Engineer: What is the target?

Analyst: A Rieske [2Fe-2S] domain protein from Mobiluncus, possibly one domain of a longer chain. The site is mostly loops and strands, with hydrophobic side chains among acidic ones.

Engineer: The binder is a nanobody, numbered sequentially along its chain.

Target sequence: MSFINVASVDEIEPGTGKEVSVEGTDIVVLRSDEGDFHAMAKECPHAGVSMVDGIIEDGCVECVAHGAQFDLETGQPLSPAYDPLKIYPVQIVDGFIAVDLKA

Starting design: QVQLQESGGGLVQAGGSLRLSCAASGIIFSGNVIAWYRQTPGKQRERIAIITAVDRIFYVDSVKGRFTISRDDAKNTMYLQMNSLIPEDTAVYYCNLIEIIGRTSETFWGRGTQVTVSS

Co-folded model of the target and the binder:
Amino acid sequence: MSFINVASVDEIEPGTGKEVSVEGTDIVVLRSDEGDFHAMAKECPHAGVSMVDGIIEDGCVECVAHGAQFDLETGQPLSPAYDPLKIYPVQIVDGFIAVDLKA
Amino acid sequence: QVQLQESGGGLVQAGGSLRLSCAASGIIFSGNVIAWYRQTPGKQRERIAIITAVDRIFYVDSVKGRFTISRDDAKNTMYLQMNSLIPEDTAVYYCNLIEIIGRTSETFWGRGTQVTVSS
């Protein structure tokens, strides 16, 4: 099991995100308006723009630069023209956000 | 040199309305990502409204139906119309632009304008 603490829950307000570098891997943790946390690769697969401002809606995350949408559970793009976004499992332990980089 | 300048903040009674403006120089809003953020003391800035580079518009739930983000390309100005204001809307409001340059981006912020909603 390779869950690693990356931030406290209080560091990320609902509807915002945080860029985190963990063991040489750049990731983004987004918190939905509903308060749920999601971890993903930092760079949008299409253009490399950071996902930190990504919009979570209807089970997908949308890159704000080009409107590319990715399934939040699988990372599969809604358009076949894009590469998948890597999604990392998340859990909350004792007020900390932990991410499994090996999944 | 890029500059973003907010205006239109102030004191308003609950139930009232304000319209914030953000004028840009040295950069255009059209084709870029533009947003309004707000910050209350002791908290991080939160994004409350955004127009993406493909003209999709999103709001956080706390302002949906009350706030409207818009852009006037001829004036190179972004607006936030705030209706049905409540004391919880009291914050410093910031204009934000993300310029997409090929595979990179650059972020610009205004200096902020105070909105105070009295009960």

Analyst: Every structure and outcome discussed here is computed, not measured.

Engineer: The first candidate changes V to P at position 33 in CDR1, and A to P at position 53 and R to H at position 56 in CDR2. What do the old residues touch?

Analyst: V33 rests against target V64. A53 contacts target A65 and hydrogen-bonds backbone to backbone with V64, while R56 forms a salt bridge with target E62. The predicted effect is positive, making this the running best. P33 keeps V64, and P53 keeps A65 but loses the hydrogen bond, as proline has no backbone NH. H56 touches target I55 and hydrogen-bonds to E57 and E62. That wider reach may help, but no substitution can be credited alone.

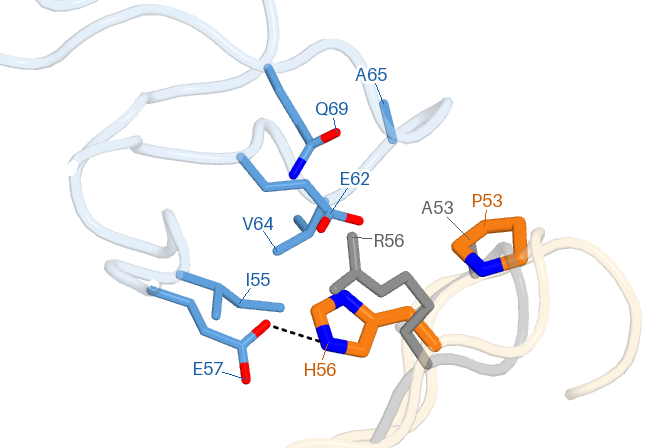
Binder positions 56 (R to H) and 53 (A to P) near target I55, E57, E62, V64 and A65, with old side chains gray, new ones orange and target residues blue. Only one of the repeated predictions is pictured each time, with dashes for its possible hydrogen bonds; the text follows the consensus of the predictions, so the two can differ.

Engineer: What about F to I at position 58 in CDR2?

Analyst: F58 lies against target I55 and E57. The substitution is predicted to be strongly deleterious, with no reliable binding pose. Isoleucine probably cannot cover the surface that a flat ring does.

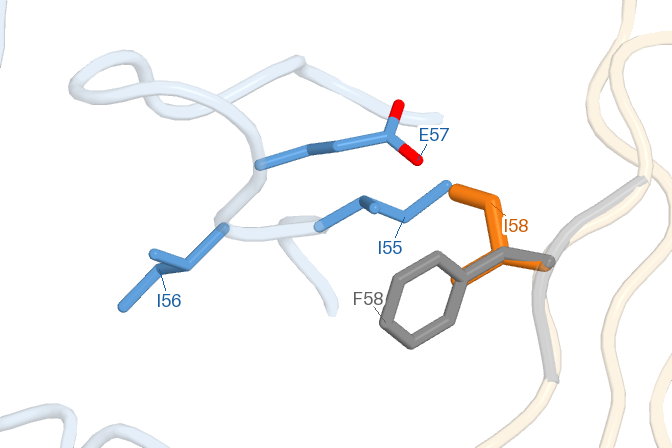
F to I at binder position 58, near target I55 and E57.

Engineer: And P to F at position 53?

Analyst: P53 touches target A65. The predicted effect is strongly negative, and the complex becomes uncertain. Losing proline's restraint on the loop may contribute.

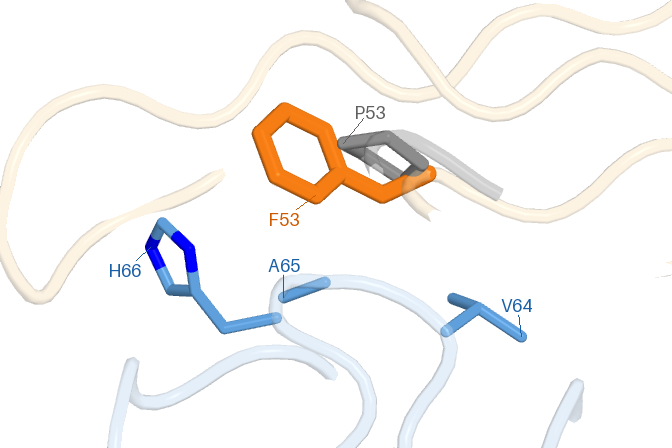
P to F at binder position 53, near target V64, A65 and H66.

Engineer: Take I to F at position 50 in CDR2, with I to Y at position 98 and R to W at position 103 in CDR3.

Analyst: I50 contacts target I55 and V64, I98 meets target D53, and R103 hydrogen-bonds to the backbone of target P45 and H46. Together they are predicted to be highly deleterious, leaving no dependable pose. The added rings may crowd the interface.

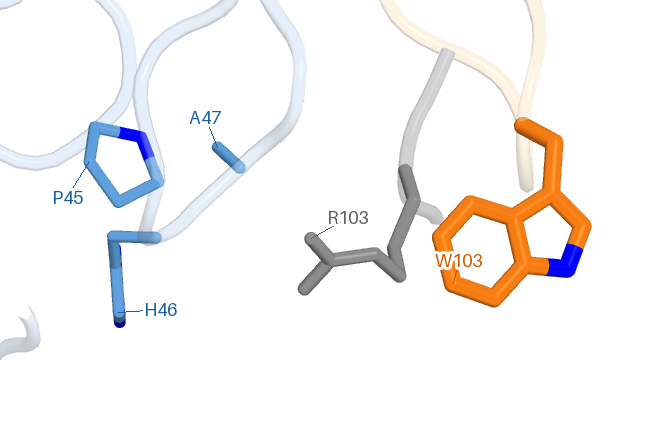
R to W at binder position 103, near target P45, H46 and A47.

Engineer: How about P to L at position 33, T to I at position 52 in CDR2, and F to I at position 58?

Analyst: P33 and T52 both touch target V64, and F58 covers target I55 and E57. The predicted effect is sharply negative, with no trustworthy placement. I58 does as much alone, so the other substitutions cannot be judged.

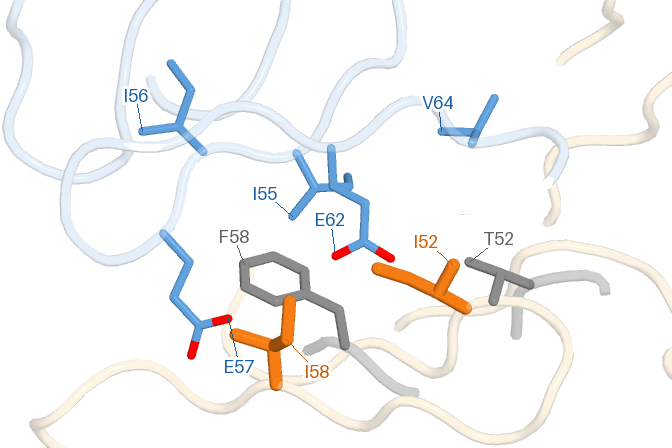
Binder positions 58 (F to I) and 52 (T to I), near target I55, E57 and V64.

Engineer: What does R to Y at position 103 do?

Analyst: R103 hydrogen-bonds to the target backbone at P45 and H46. The change is predicted to be neutral, so the running best stands. Y103 leans on target A47 instead, suggesting that those bonds are replaceable.

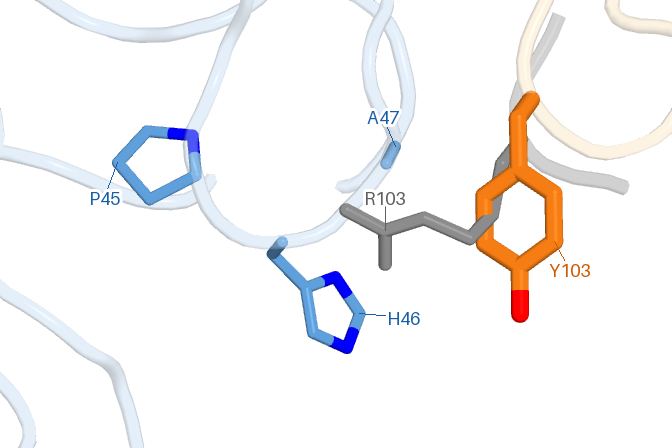
R to Y at binder position 103, near target P45, H46 and A47.

Engineer: Consider T to I at position 52, F to W at position 58, and S to W at position 105 in CDR3.

Analyst: T52 touches target V64, F58 meets target I55 and E57, and S105 grazes target V49. Here the predicted effect is negative. I52 reaches target I55, E62 and V64, W58 keeps only I55, and W105 contacts target V49 and S50. Binder H56 loses target I55, and binder I98 loses target D53. The extra bulk may be displacing existing contacts.

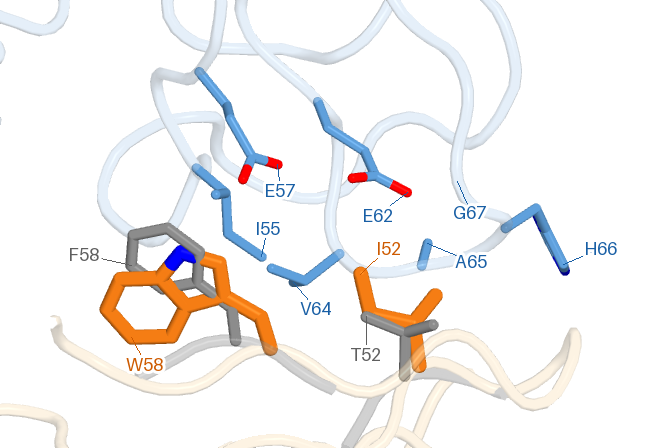
Binder positions 52 (T to I) and 58 (F to W), near target I55, E57, E62 and V64.

Engineer: And T to Y at position 52, H to V at position 56, and S to W at position 105?

Analyst: T52 sits against target V64, H56 touches target I55 and bonds to E57 and E62, and S105 brushes target V49. This candidate is predicted to be severely deleterious, and no pose is convincing. Valine's side chain cannot hydrogen-bond to glutamates, though either new ring could also be responsible.

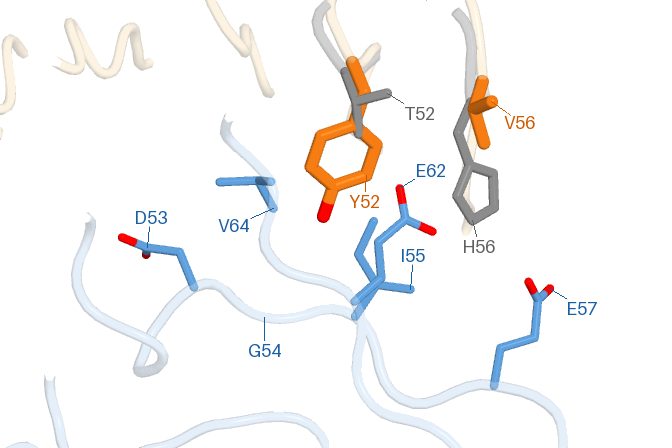
Binder positions 52 (T to Y) and 56 (H to V), near target I55, E57, E62 and V64.

Engineer: What about F to W at position 58 alone?

Analyst: F58 spans target I55 and E57. The predicted effect is strongly positive, and this becomes the running best. W58 keeps both and adds target G15, while binder framework residues K43 and Q44 gain contacts with target E13 and, for Q44, E11. The broader ring seems to suit this surface, so the earlier loss with W58 probably involves I52 or W105.

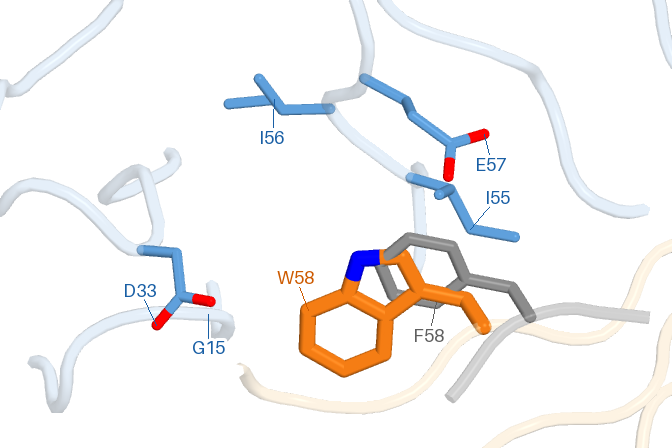
F to W at binder position 58, near target G15, I55 and E57.

Engineer: On that background, take H to K at position 56, I to L at position 100 in CDR3, and R to T at position 103.

Analyst: H56 touches target I55 and bonds to E57 and E62. I100 contacts target V49 and A65, and R103 runs along target H46, G48 and V49. The set is predicted to be neutral and is not carried forward. K56 forms salt bridges with both glutamates, L100 keeps only A65, and T103 retains just a backbone bond with V49. Gains and losses may cancel.

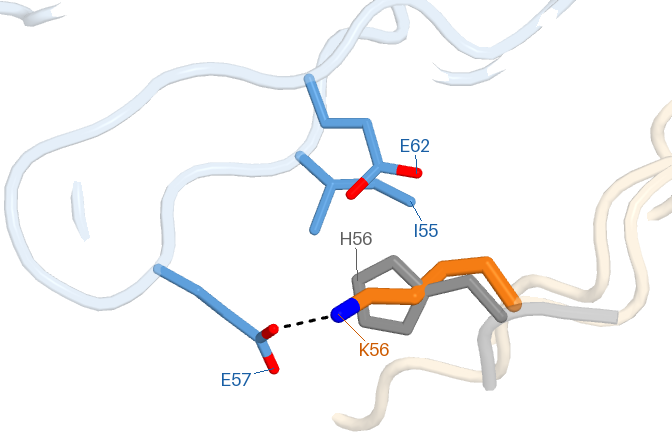
H to K at binder position 56, near target I55, E57 and E62.

Engineer: What of H to Y at position 56, G to N at position 102 in CDR3, and R to Q at position 103?

Analyst: H56 engages target I55, E57 and E62, G102 skims target A47 and V49, and R103 follows target H46, G48 and V49. The predicted effect is heavily negative, without a credible pose. Position 103 tolerates other changes, so Y56 fitting poorly or N102 restricting the loop seems likelier.

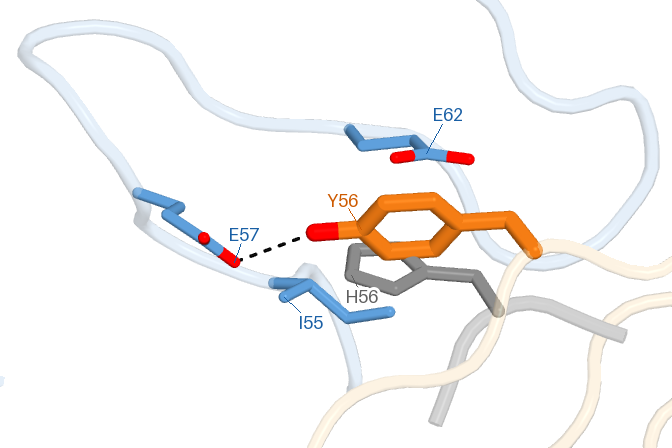
H to Y at binder position 56, near target I55, E57 and E62.

Engineer: How about I to F at position 50, I to L at position 98, and I to V at position 100?

Analyst: I50 touches target I55, I98 target D53, and I100 target V49 and A65. These are predicted to be strongly deleterious, and the pose is unreliable. F50 is shared with another candidate that loses its pose, which makes it a suspect, though it is never isolated.

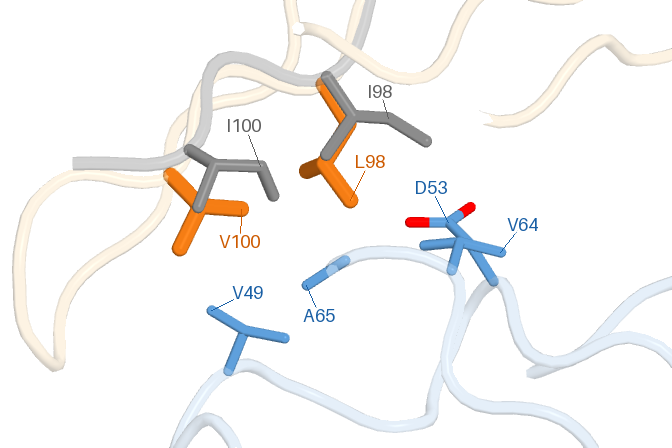
Binder positions 100 (I to V) and 98 (I to L), near target V49, D53 and A65.

Engineer: And I to R at position 50?

Analyst: I50 nestles against target I55. The predicted effect is very negative, with no settled pose. Despite the acids nearby, a long charged side chain probably fits badly in this hydrophobic spot.

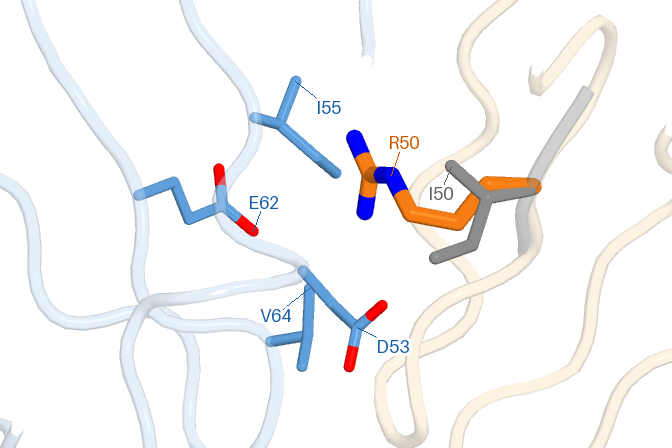
I to R at binder position 50, near target D53, I55, E62 and V64.

Engineer: Take T to F at position 52, I to L at position 98, and I to D at position 100.

Analyst: T52 meets target V64, I98 target D53, and I100 target V49 and A65. The combination is predicted to be highly deleterious, leaving the complex unresolved. F52 may be too bulky, and D100 would put a charge against nonpolar side chains.

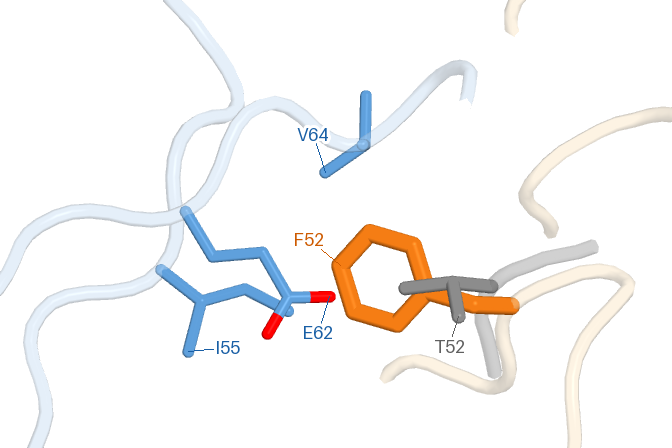
T to F at binder position 52, near target I55, E62 and V64.

Engineer: What does I to R at position 98 do?

Analyst: I98 lies against target D53. The substitution is predicted to be beneficial and joins the running best. R98 keeps the contact and adds a salt bridge, giving the acid a complementary partner, which likely explains the gain.

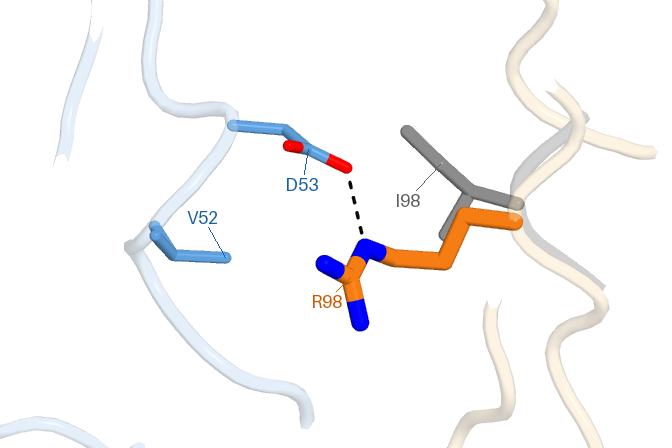
I to R at binder position 98, near target V52 and D53.

Engineer: And T to S at position 107 in CDR3?

Analyst: T107 has no stable contact with the target. The predicted effect is neutral, so threonine stays. S107 makes none either, and binder R103 loses its bond to target H46 at no evident cost.

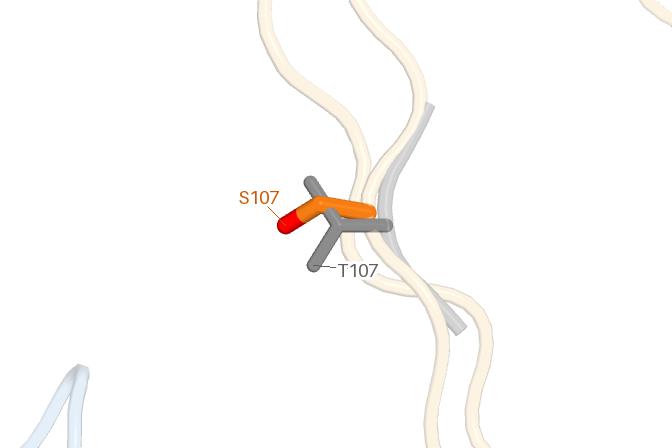
T to S at binder position 107, with no target residue close enough to draw.

Engineer: What about R to A at position 103?

Analyst: R103 bonds to the backbone of target H46 and touches A47 and G48. Shortening it is predicted to be neutral, and the running best is unchanged. A103 keeps only G48, so the long side chain appears to contribute little.

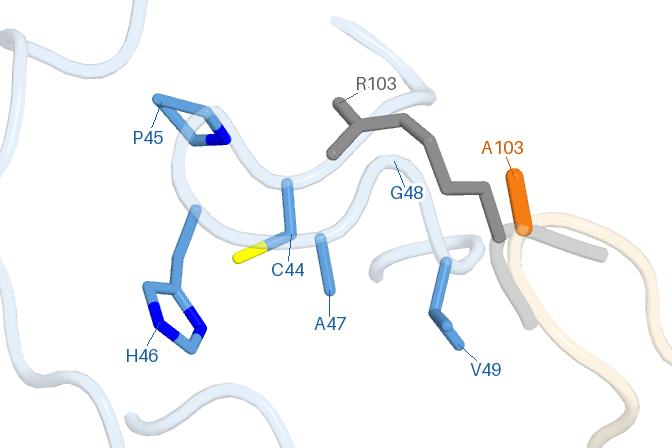
R to A at binder position 103, near target H46, A47 and G48.

Engineer: Consider I to L at position 50, P to A at position 53, and R to L at position 103.

Analyst: I50 contacts target I55, P53 now only grazes target V64 and A65, and R103 meets target H46, A47 and G48. The predicted effect is negative. L50 keeps I55, A53 regains the backbone bond with V64 and contact with A65, and L103 only brushes the target. Binder R47 gains contact with target D53, but binder I100 loses target A65. Altered shape at 50 or flexibility at 53 may be responsible.

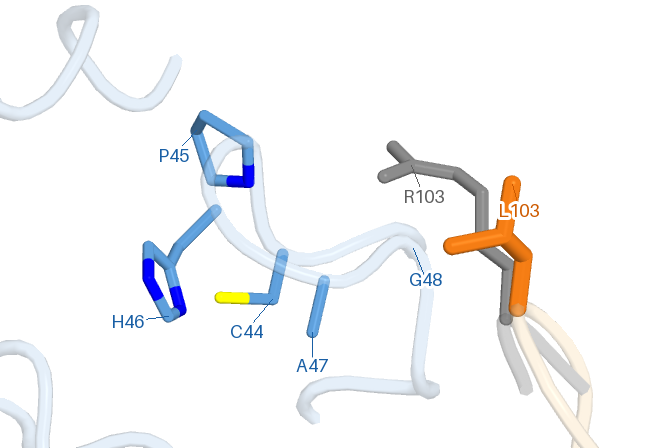
R to L at binder position 103, near target H46, A47 and G48.

Engineer: And P to F at position 53, with W58 and R98 present?

Analyst: P53 makes only light contact with target V64 and A65. The change is predicted to be deleterious, less severely than before. F53 bonds to the backbone of V64 and touches target A65 and H66, while binder R103 loses target A47. These contacts do not explain the decline; proline may matter for loop shape.

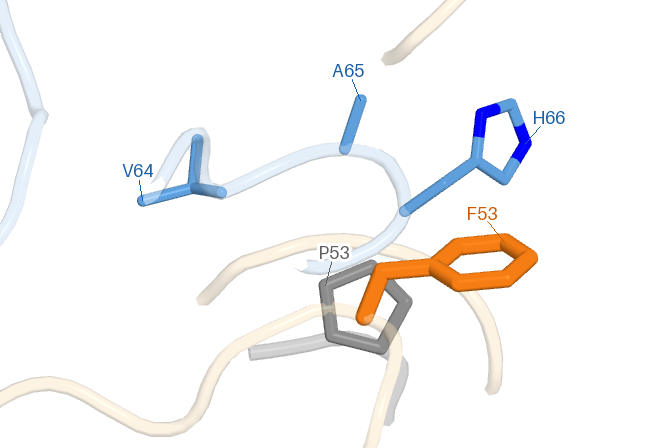
P to F at binder position 53, near target V64, A65 and H66.

Engineer: Which design is best overall?

Analyst: The one carrying P33, P53, H56, W58 and R98. Its modelled interface is confident, and it is predicted to be far better than the start.

Final design: QVQLQESGGGLVQAGGSLRLSCAASGIIFSGNPIAWYRQTPGKQRERIAIITPVDHIWYVDSVKGRFTISRDDAKNTMYLQMNSLIPEDTAVYYCNLREIIGRTSETFWGRGTQVTVSS

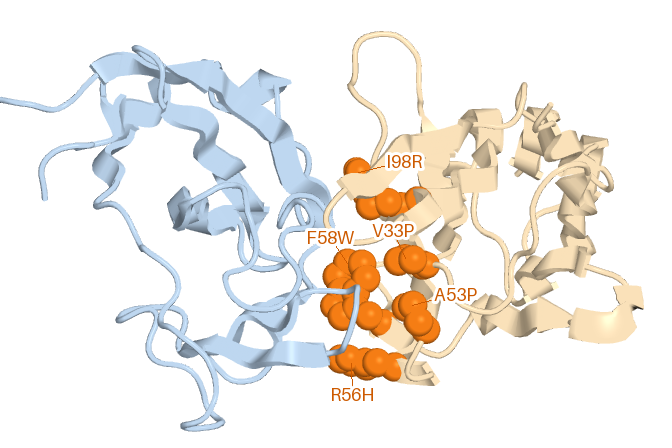
The final complex, with the target pale blue, the binder pale orange and side chains that differ from the start as orange spheres.

Engineer: What does this target want from a binder?

Analyst: The predictions favor nonpolar cover for its hydrophobic residues and complementary partners for its acids. Binder position 58 wants a broad aromatic ring over target G15, I55 and E57, with tryptophan the best tried. Position 98 favors arginine against target D53, and position 56 suits histidine, or possibly lysine, beside target E57 and E62.

The favored design also keeps I50 against target I55, compact P33 and T52 at target V64, I100 across target V49 and A65, and proline at 53. Framework R47 hydrogen-bonds to the target backbone, although no candidate tests it. Position 103 is permissive.

The predictions argue against arginine at 50, phenylalanine at 53 and isoleucine at 58. Bulky rings at 50 or 52 and an acid at 100 also look unfavorable, but that evidence comes only from combined substitutions.